Scientist: The target is an NR LBD domain-containing protein from Caenorhabditis.

Target sequence: MFAIPAPPVRKQLKPVISKEEYVGMKRKLRSFNNFKRHPRASRPELKVFLMAVELLYSTTDKFRQMPATQNNMDHIRGLIAKSNEFEDILIRVVLRGEKLDDVLKKNYPK

Starting nanobody, numbered sequentially: QVQLVESGGGLVQAEGSLRLSCLVSGDMDFALMMGWYRQAPGKQREFVARIFLAGSTDYADSVRGRFTISKDNSKKTLYLQMGSLQPEDTAVYYCRLDSIFDYWGQGTQVTVSS

Predicted structure:
Amino acid sequence: MFAIPAPPVRKQLKPVISKEEYVGMKRKLRSFNNFKRHPRASRPELKVFLMAVELLYSTTDKFRQMPATQNNMDHIRGLIAKSNEFEDILIRVVLRGEKLDDVLKKNYPK
Amino acid sequence: QVQLVESGGGLVQAEGSLRLSCLVSGDMDFALMMGWYRQAPGKQREFVARIFLAGSTDYADSVRGRFTISKDNSKKTLYLQMGSLQPEDTAVYYCRLDSIFDYWGQGTQVTVSS
């Protein structure tokens, strides 16, 4: 007379980014592809910023598949915050004509 | 994941010179700024020098003219050449790399004796 143990209750973690965040990031990728065509965006010193922002946005599908563990949350939210910062730097350099290292000095206080 | 390992610290007499190295393991491609900071006993960590992606540098007033920051991207190494060392330069020196994330080394001790 042996009771079959109930299967363990599975706890389904939500994705690390919300559906609203995912849609917003896909929209930003489209705008960013247009931004890259600006003549001043081709400067070689901006390549690292352009590649980093493009890489982040192009991996958003993967973020939607990642469970919201604390480690994943900390990592992905940090990447999103840094990408937003990189976009601001790019806007200031490309659209406003500011010098890159001057922008960086303002963004990274001593 | 990036790790920073400082080396080159030690004991040196006043007016002496020392060269610190910071080896970057992992992805360095997005390093926007690298720098050196120091912390003397009982004091807060303070800025020493930094170098930006395009090569611009910035120095604390207390070290300007005596210290030189440089990097070698092919060796993934940041340097601090320290000259005219004084006892007040005694501290643990930390390497910092700011990219997507902000990374710090564990520090190397520099002791300047009179």

Colleague: Every structure and outcome here is a computer prediction, with nothing measured in a lab.

Scientist: What happens with tryptophan in place of Arg50 and lysine in place of Ser56, in the binder's CDR2?

Colleague: That mutant underperforms the parent sequence in silico. Neither has a reliable placement on the target, so contacts cannot say why.

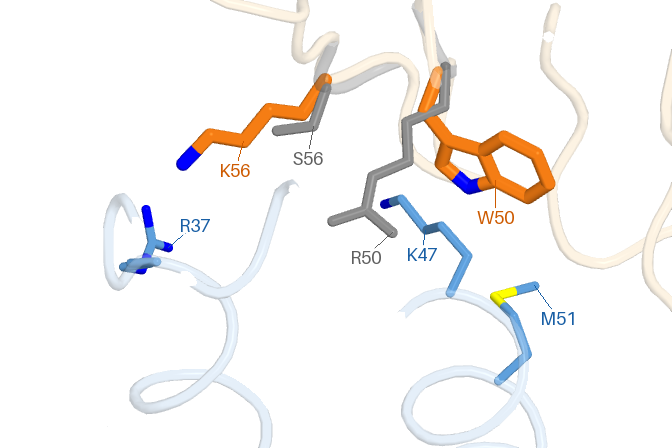
Tryptophan 50 and lysine 56 near target Arg37, Lys47 and Met51, with the parent overlaid on the mutant's pose (old side chains gray, new orange, target blue). Each close-up shows one of several predicted models, with close polar atoms joined by dashes; the discussion ignores those that don't recur across predictions.

Scientist: And arginine in place of both Ser56 in CDR2 and Ser99 in CDR3?

Colleague: It scores below the parent sequence. The added positive charge brings no settled binding mode.

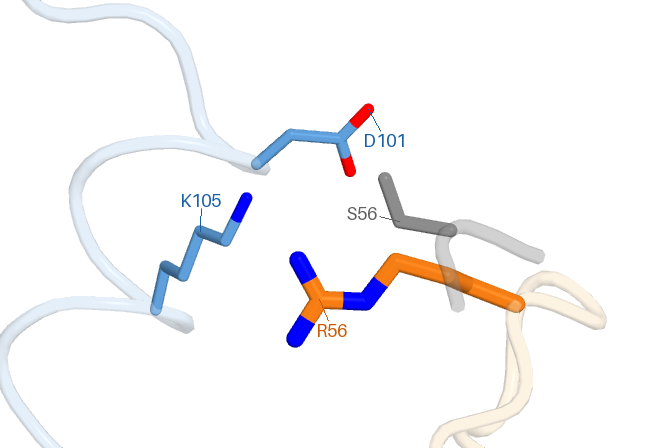
Arginine 56 with target Asp101 and Lys105.

Scientist: Take isoleucine in place of CDR1's Leu32, tyrosine in place of Arg50 and Phe52, and arginine in place of Ser99.

Colleague: That is inferior by the score. Despite changes in every CDR, the docking remains uncertain.

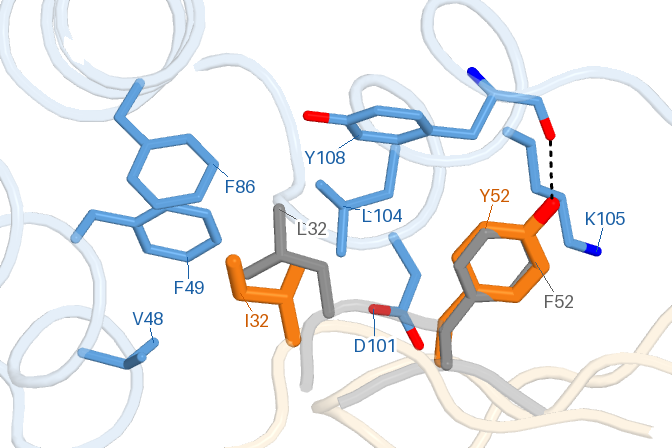
Isoleucine 32 and tyrosine 52 with target Phe49, Phe86, Asp101 and Tyr108.

Scientist: What about isoleucine in place of Leu53, methionine in place of Ala54, serine in place of Asp58 and glutamate in place of Ser99?

Colleague: These changes are predicted to weaken binding. Mostly in CDR2, they leave no trustworthy interface to interpret.

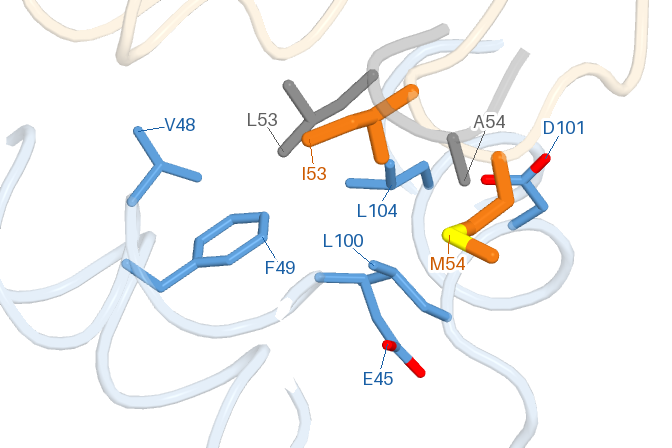
Isoleucine 53 and methionine 54 with target Val48, Phe49 and Asp101.

Scientist: Suppose we have phenylalanine in place of Leu32, arginine in place of Ser56, serine in place of Tyr59 and tyrosine in place of Phe101.

Colleague: The mutant scores below the parent sequence. Its placement is also unresolved, so no individual change can be blamed.

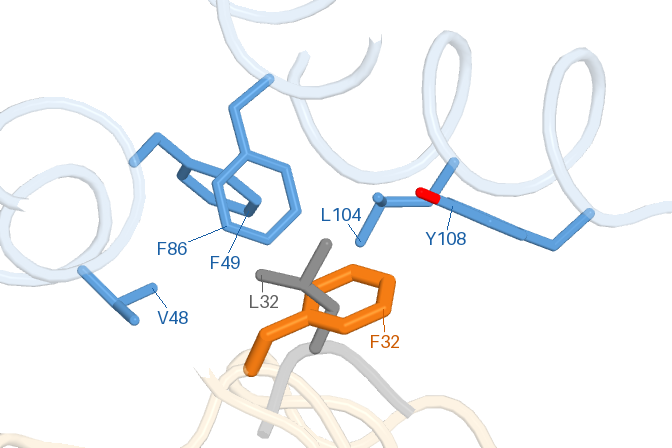
Phenylalanine 32 with target Phe49, Phe86 and Tyr108.

Scientist: How about histidine in place of Phe30 and Phe52, glutamate in place of Asp58, and leucine in place of Phe101?

Colleague: In silico, it underperforms. The loops lose hydrophobic surface, but without dependable contacts I cannot call that the cause.

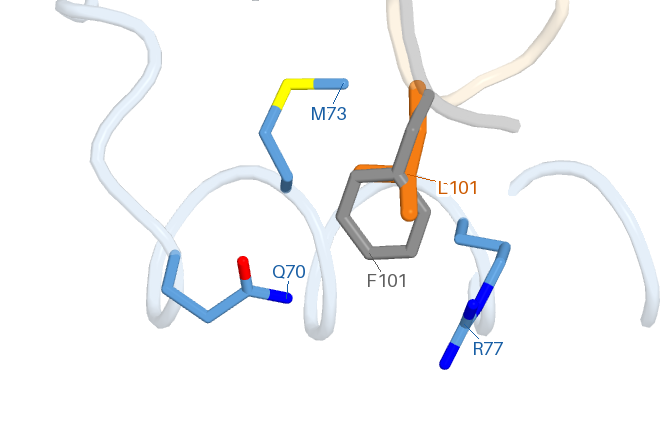
Leucine 101 near target Gln70, Met73 and Arg77, with the parent overlaid on the mutant's pose.

Scientist: And lysine in place of Asp29, tyrosine in place of Arg50 and Gly55, and glutamate in place of Asp98?

Colleague: By the score, this is inferior to the starting nanobody, still our parent sequence. Where it sits remains unclear.

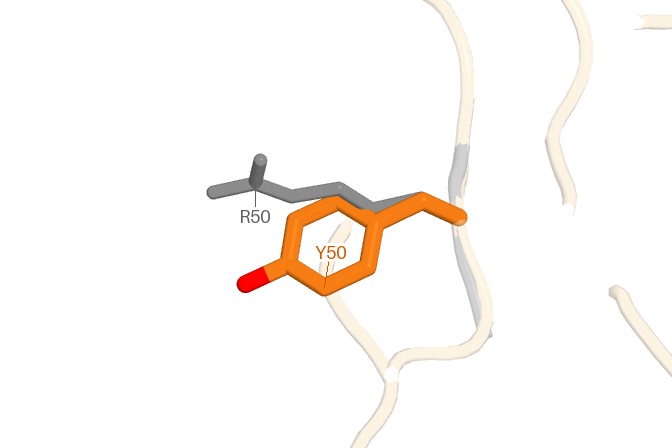
Tyrosine 50, with the parent overlaid on the mutant's pose and no target residue close enough to draw.

Scientist: What of valine in place of Phe30, glycine in place of Ala54, glutamate in place of Asp58 and leucine in place of Ile100?

Colleague: This mutant outperforms in silico and becomes the parent sequence. A defined interface appears. The binder's Val30 and Leu100 make hydrophobic contacts with target Val48 and Phe86, respectively. Its Gly54 backbone hydrogen-bonds to target Asp101, and its Glu58 lies against target Lys105. Glycine may let CDR2 bend toward the aspartate, but the changes arrive together, so none earns the credit alone.

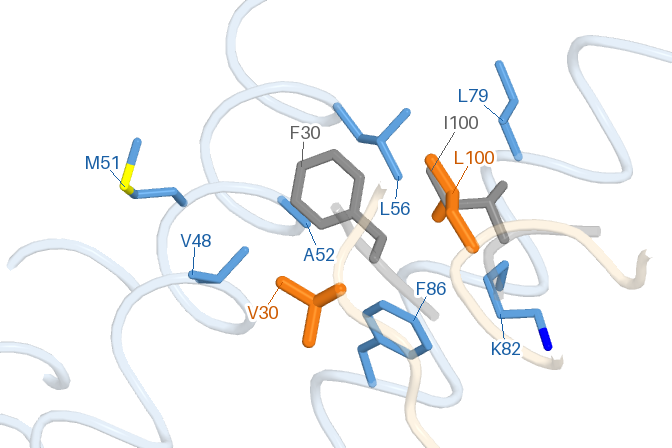
Leucine 100 and valine 30 with target Val48, Leu56, Leu79 and Phe86.

Scientist: From there, what about asparagine in place of Phe52, alanine in place of Gly54, methionine in place of Leu100 and tyrosine in place of Phe101?

Colleague: It scores far below the parent sequence, and the docking becomes unreliable. In the parent, Phe52 covers target Asp101, Leu104 and Lys105, while Phe101 meets target Leu79. More polar replacements may suit those contacts poorly, though the parent's links to target Asp101 through Gly54 and to Phe86 through Leu100 are also at stake.

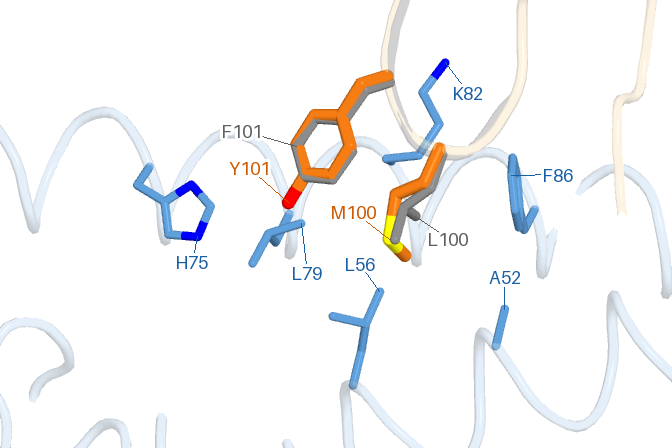
Methionine 100 and tyrosine 101 with target His75, Leu79 and Phe86, the mutant overlaid on the parent's pose.

Scientist: And isoleucine in place of Leu32 with asparagine in place of Gly54?

Colleague: Binding is predicted to weaken sharply, with no credible placement left. The parent's Leu32 nestles among the target's aromatic Phe49, Phe86 and Tyr108, where isoleucine's earlier branching may fit badly. Asparagine could also disturb the backbone that bonds to target Asp101.

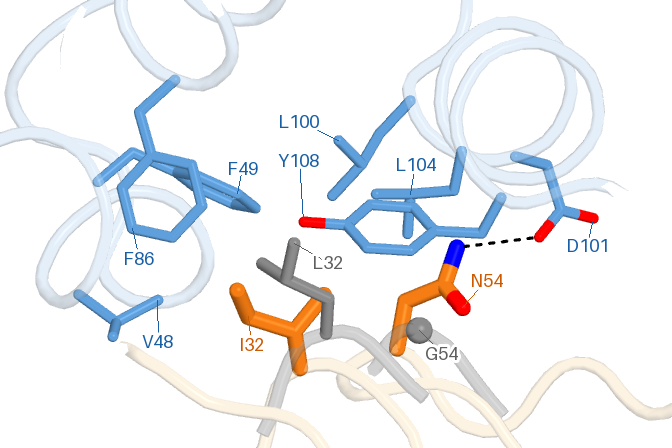
Isoleucine 32 and asparagine 54 with target Phe49, Phe86, Asp101 and Tyr108.

Scientist: Consider leucine in place of both Met34 and Phe52.

Colleague: That is superior by the score, and both changes carry forward. Leu52 keeps phenylalanine's contacts with target Asp101 and Lys105 but loses Leu104, suggesting a smaller hydrophobic group suffices. Position 34, in CDR1, has no consistent target contact before or after. The contacts do not explain the gain.

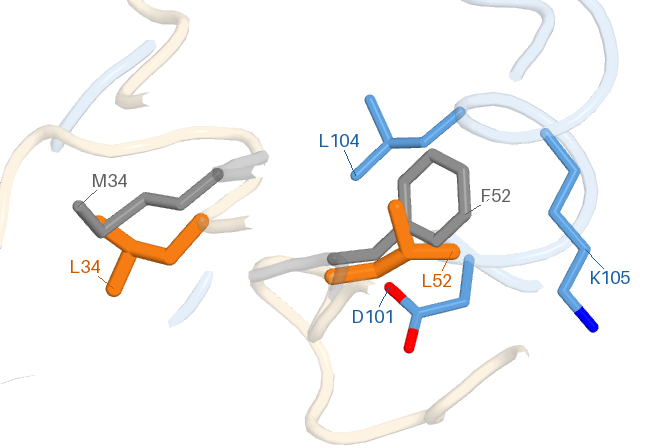
Leucines 52 and 34 with target Asp101, Leu104 and Lys105.

Scientist: What about valine in place of Met33 and leucine in place of Ser99?

Colleague: The mutant scores about level with the parent sequence, which stays. Val33 reaches target Tyr108, where methionine has no stable contact. Leu99, like serine, only grazes target Lys82 and Phe86, now brushing Tyr108 too. The binder's Asp98 also meets Tyr108, and its Leu100 backbone hydrogen-bonds to Lys82. Extra contacts need not improve a design.

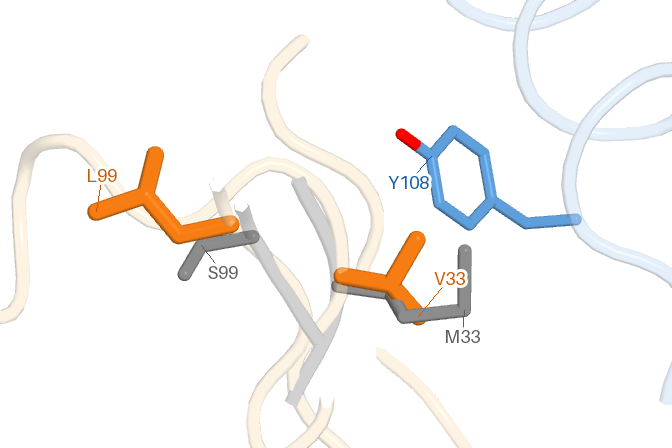
Leucine 99 and valine 33 with target Tyr108.

Scientist: And tyrosine in place of Arg50, isoleucine in place of Gly55 and Glu58, and aspartate in place of Leu100?

Colleague: It underperforms badly in silico and loses its defined position. In the parent, Arg50 hydrogen-bonds to the target's Tyr108 backbone, Gly55's backbone bonds to target Asp101, and Glu58 lies along target Lys105 and Lys110. Leu100 rests on target Lys82 and Phe86, so aspartate would bring charge beside an aromatic ring. Any of these disruptions could matter.

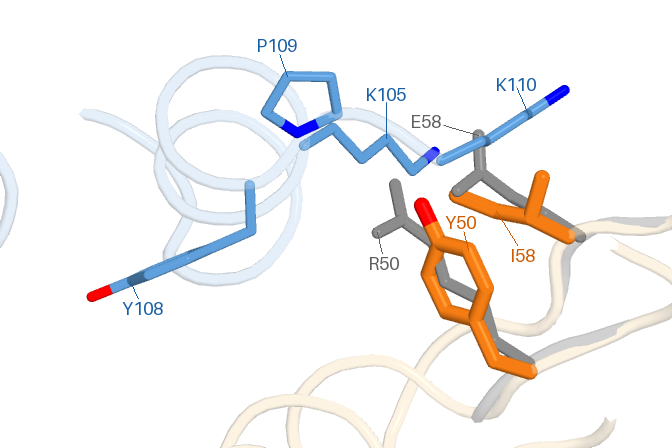
Tyrosine 50 and isoleucine 58 with target Lys105, Tyr108 and Lys110, the mutant overlaid on the parent's pose.

Scientist: Take leucine in place of Asp29, valine in place of Met33, threonine in place of Ser56 and leucine in place of Ser99.

Colleague: This is predicted to strengthen binding and becomes the parent sequence. Thr56 keeps serine's backbone and side-chain hydrogen bonds to target Asp101. Val33 meets target Tyr108, and Leu99's backbone bonds to target Lys82, which trades its contact with the binder's Leu100 for a salt bridge with Asp98. The binder's Val30 and Leu53 gain target Ala52 and Val48, respectively.

Since Val33 and Leu99 alone make little difference, the gain seems to need Leu29, Thr56 or both. Position 29 never steadily touches the target, but threonine's methyl might brace CDR2.

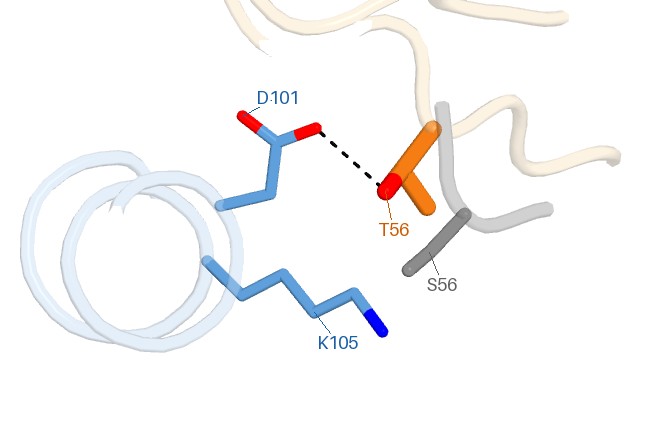
Threonine 56 with target Asp101 and Lys105.

Scientist: How about asparagine in place of Arg50, glycine in place of Glu58, tryptophan in place of Tyr59 and isoleucine in place of Phe101?

Colleague: By the score it is greatly inferior, with no convincing binding mode. Asparagine may be too short for Arg50's bond to the target's Tyr108 backbone, and glycine cannot reach the lysines Glu58 touches. The ring against target His75 and Leu79 also goes, while the parent's Tyr59 merely skims target Lys110. The effects cannot be separated.

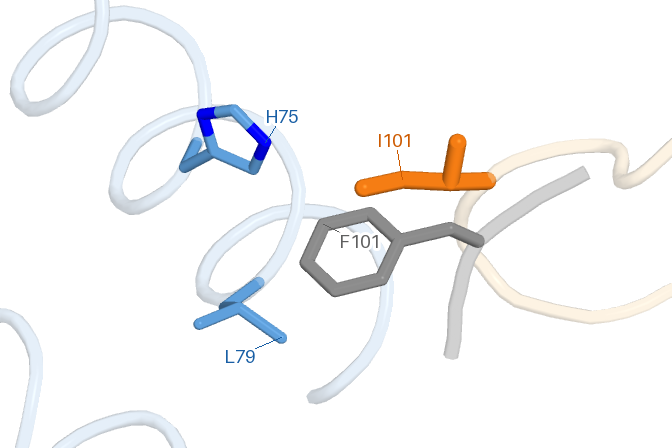
Isoleucine 101 with target His75 and Leu79, the mutant overlaid on the parent's pose.

Scientist: And tyrosine in place of Leu100 with threonine in place of Asp102, both in CDR3?

Colleague: The mutant scores above the parent sequence and replaces it. Leucine sits among target Leu55, Leu56, Thr59, Leu79 and Phe86. Tyrosine loses Thr59, adds Ala52 and Lys82, and hydrogen-bonds to the Ala52 and Leu56 backbone. Its ring plausibly fills this greasy pocket while its hydroxyl anchors it.

The binder's Leu32 gains target Leu104 and its Phe101 gains Gly78, although the Asp98 salt bridge and a Leu52 contact with Leu104 disappear. Position 102 has no lasting contact either way, but could contribute indirectly.

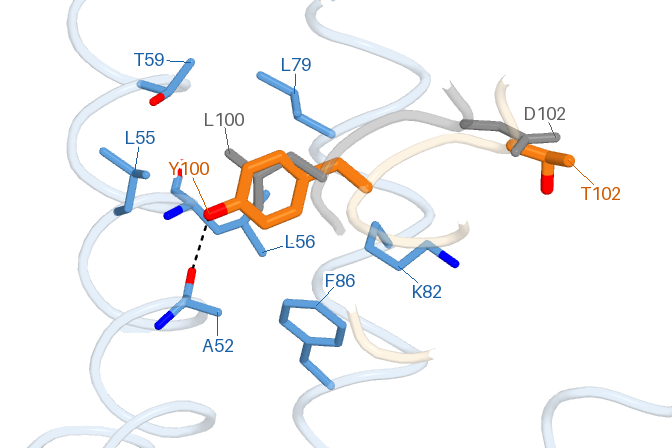
Tyrosine 100 and threonine 102 with target Ala52, Leu56, Leu79 and Phe86.

Scientist: What about glutamate in place of Leu29, alanine in place of Gly54, leucine in place of Tyr100 and arginine in place of Phe101?

Colleague: It scores well below the parent sequence. Leu100 retains only target Phe86, losing tyrosine's hydrogen bonds, and Arg101 gives up target His75, Gly78 and Leu79. The binder's Leu53 also leaves target Val48. Position 29 still makes no steady contact, and Ala54 keeps the backbone bond to target Asp101, so the CDR3 losses seem the likeliest cause.

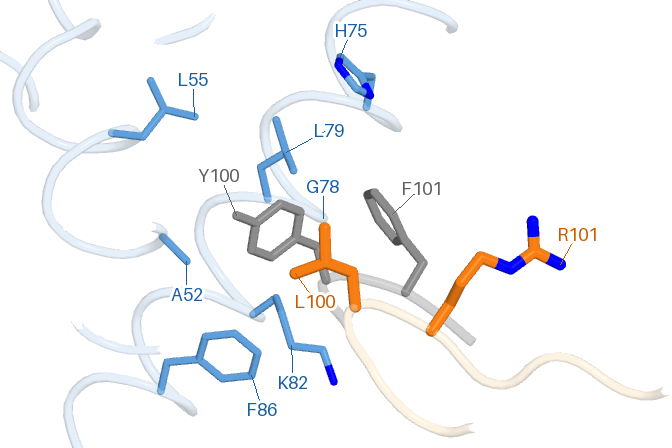
Leucine 100 and arginine 101 with target Ala52, His75, Leu79 and Phe86.

Scientist: Which design is best overall?

Colleague: The mutant that introduces Tyr100 and Thr102. It far outperforms the start in silico, with a confidently modelled interface.

Its sequence: QVQLVESGGGLVQAEGSLRLSCLVSGDMLVALVLGWYRQAPGKQREFVARILLGGTTEYADSVRGRFTISKDNSKKTLYLQMGSLQPEDTAVYYCRLDLYFTYWGQGTQVTVSS

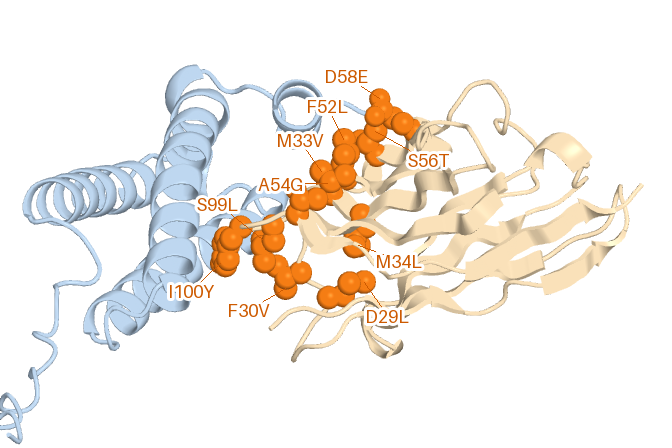
The final complex, with target pale blue, binder pale orange and side chains differing from the start as orange spheres.

Scientist: What does this target want from a binder?

Colleague: The predictions favor hydrophobic side chains against its helices: Tyr100 filling the pocket and bonding to backbone, Phe101 against target Leu79, Leu32 among the target's aromatics, and leucines at 52 and 53.

Around these, they favor polar anchors. The binder's Gly54, Gly55 and hydroxyl-bearing Thr56 hold target Asp101, Glu58 forms a salt bridge with target Lys105, and Arg50 reaches the target's Tyr108 backbone. Framework Tyr37 and Phe47 support target Lys110.

They disfavor charge at binder positions 100 and 101, larger residues at 54 and 55, and replacing Leu32 or Arg50, though each warning rests on mutants with several changes.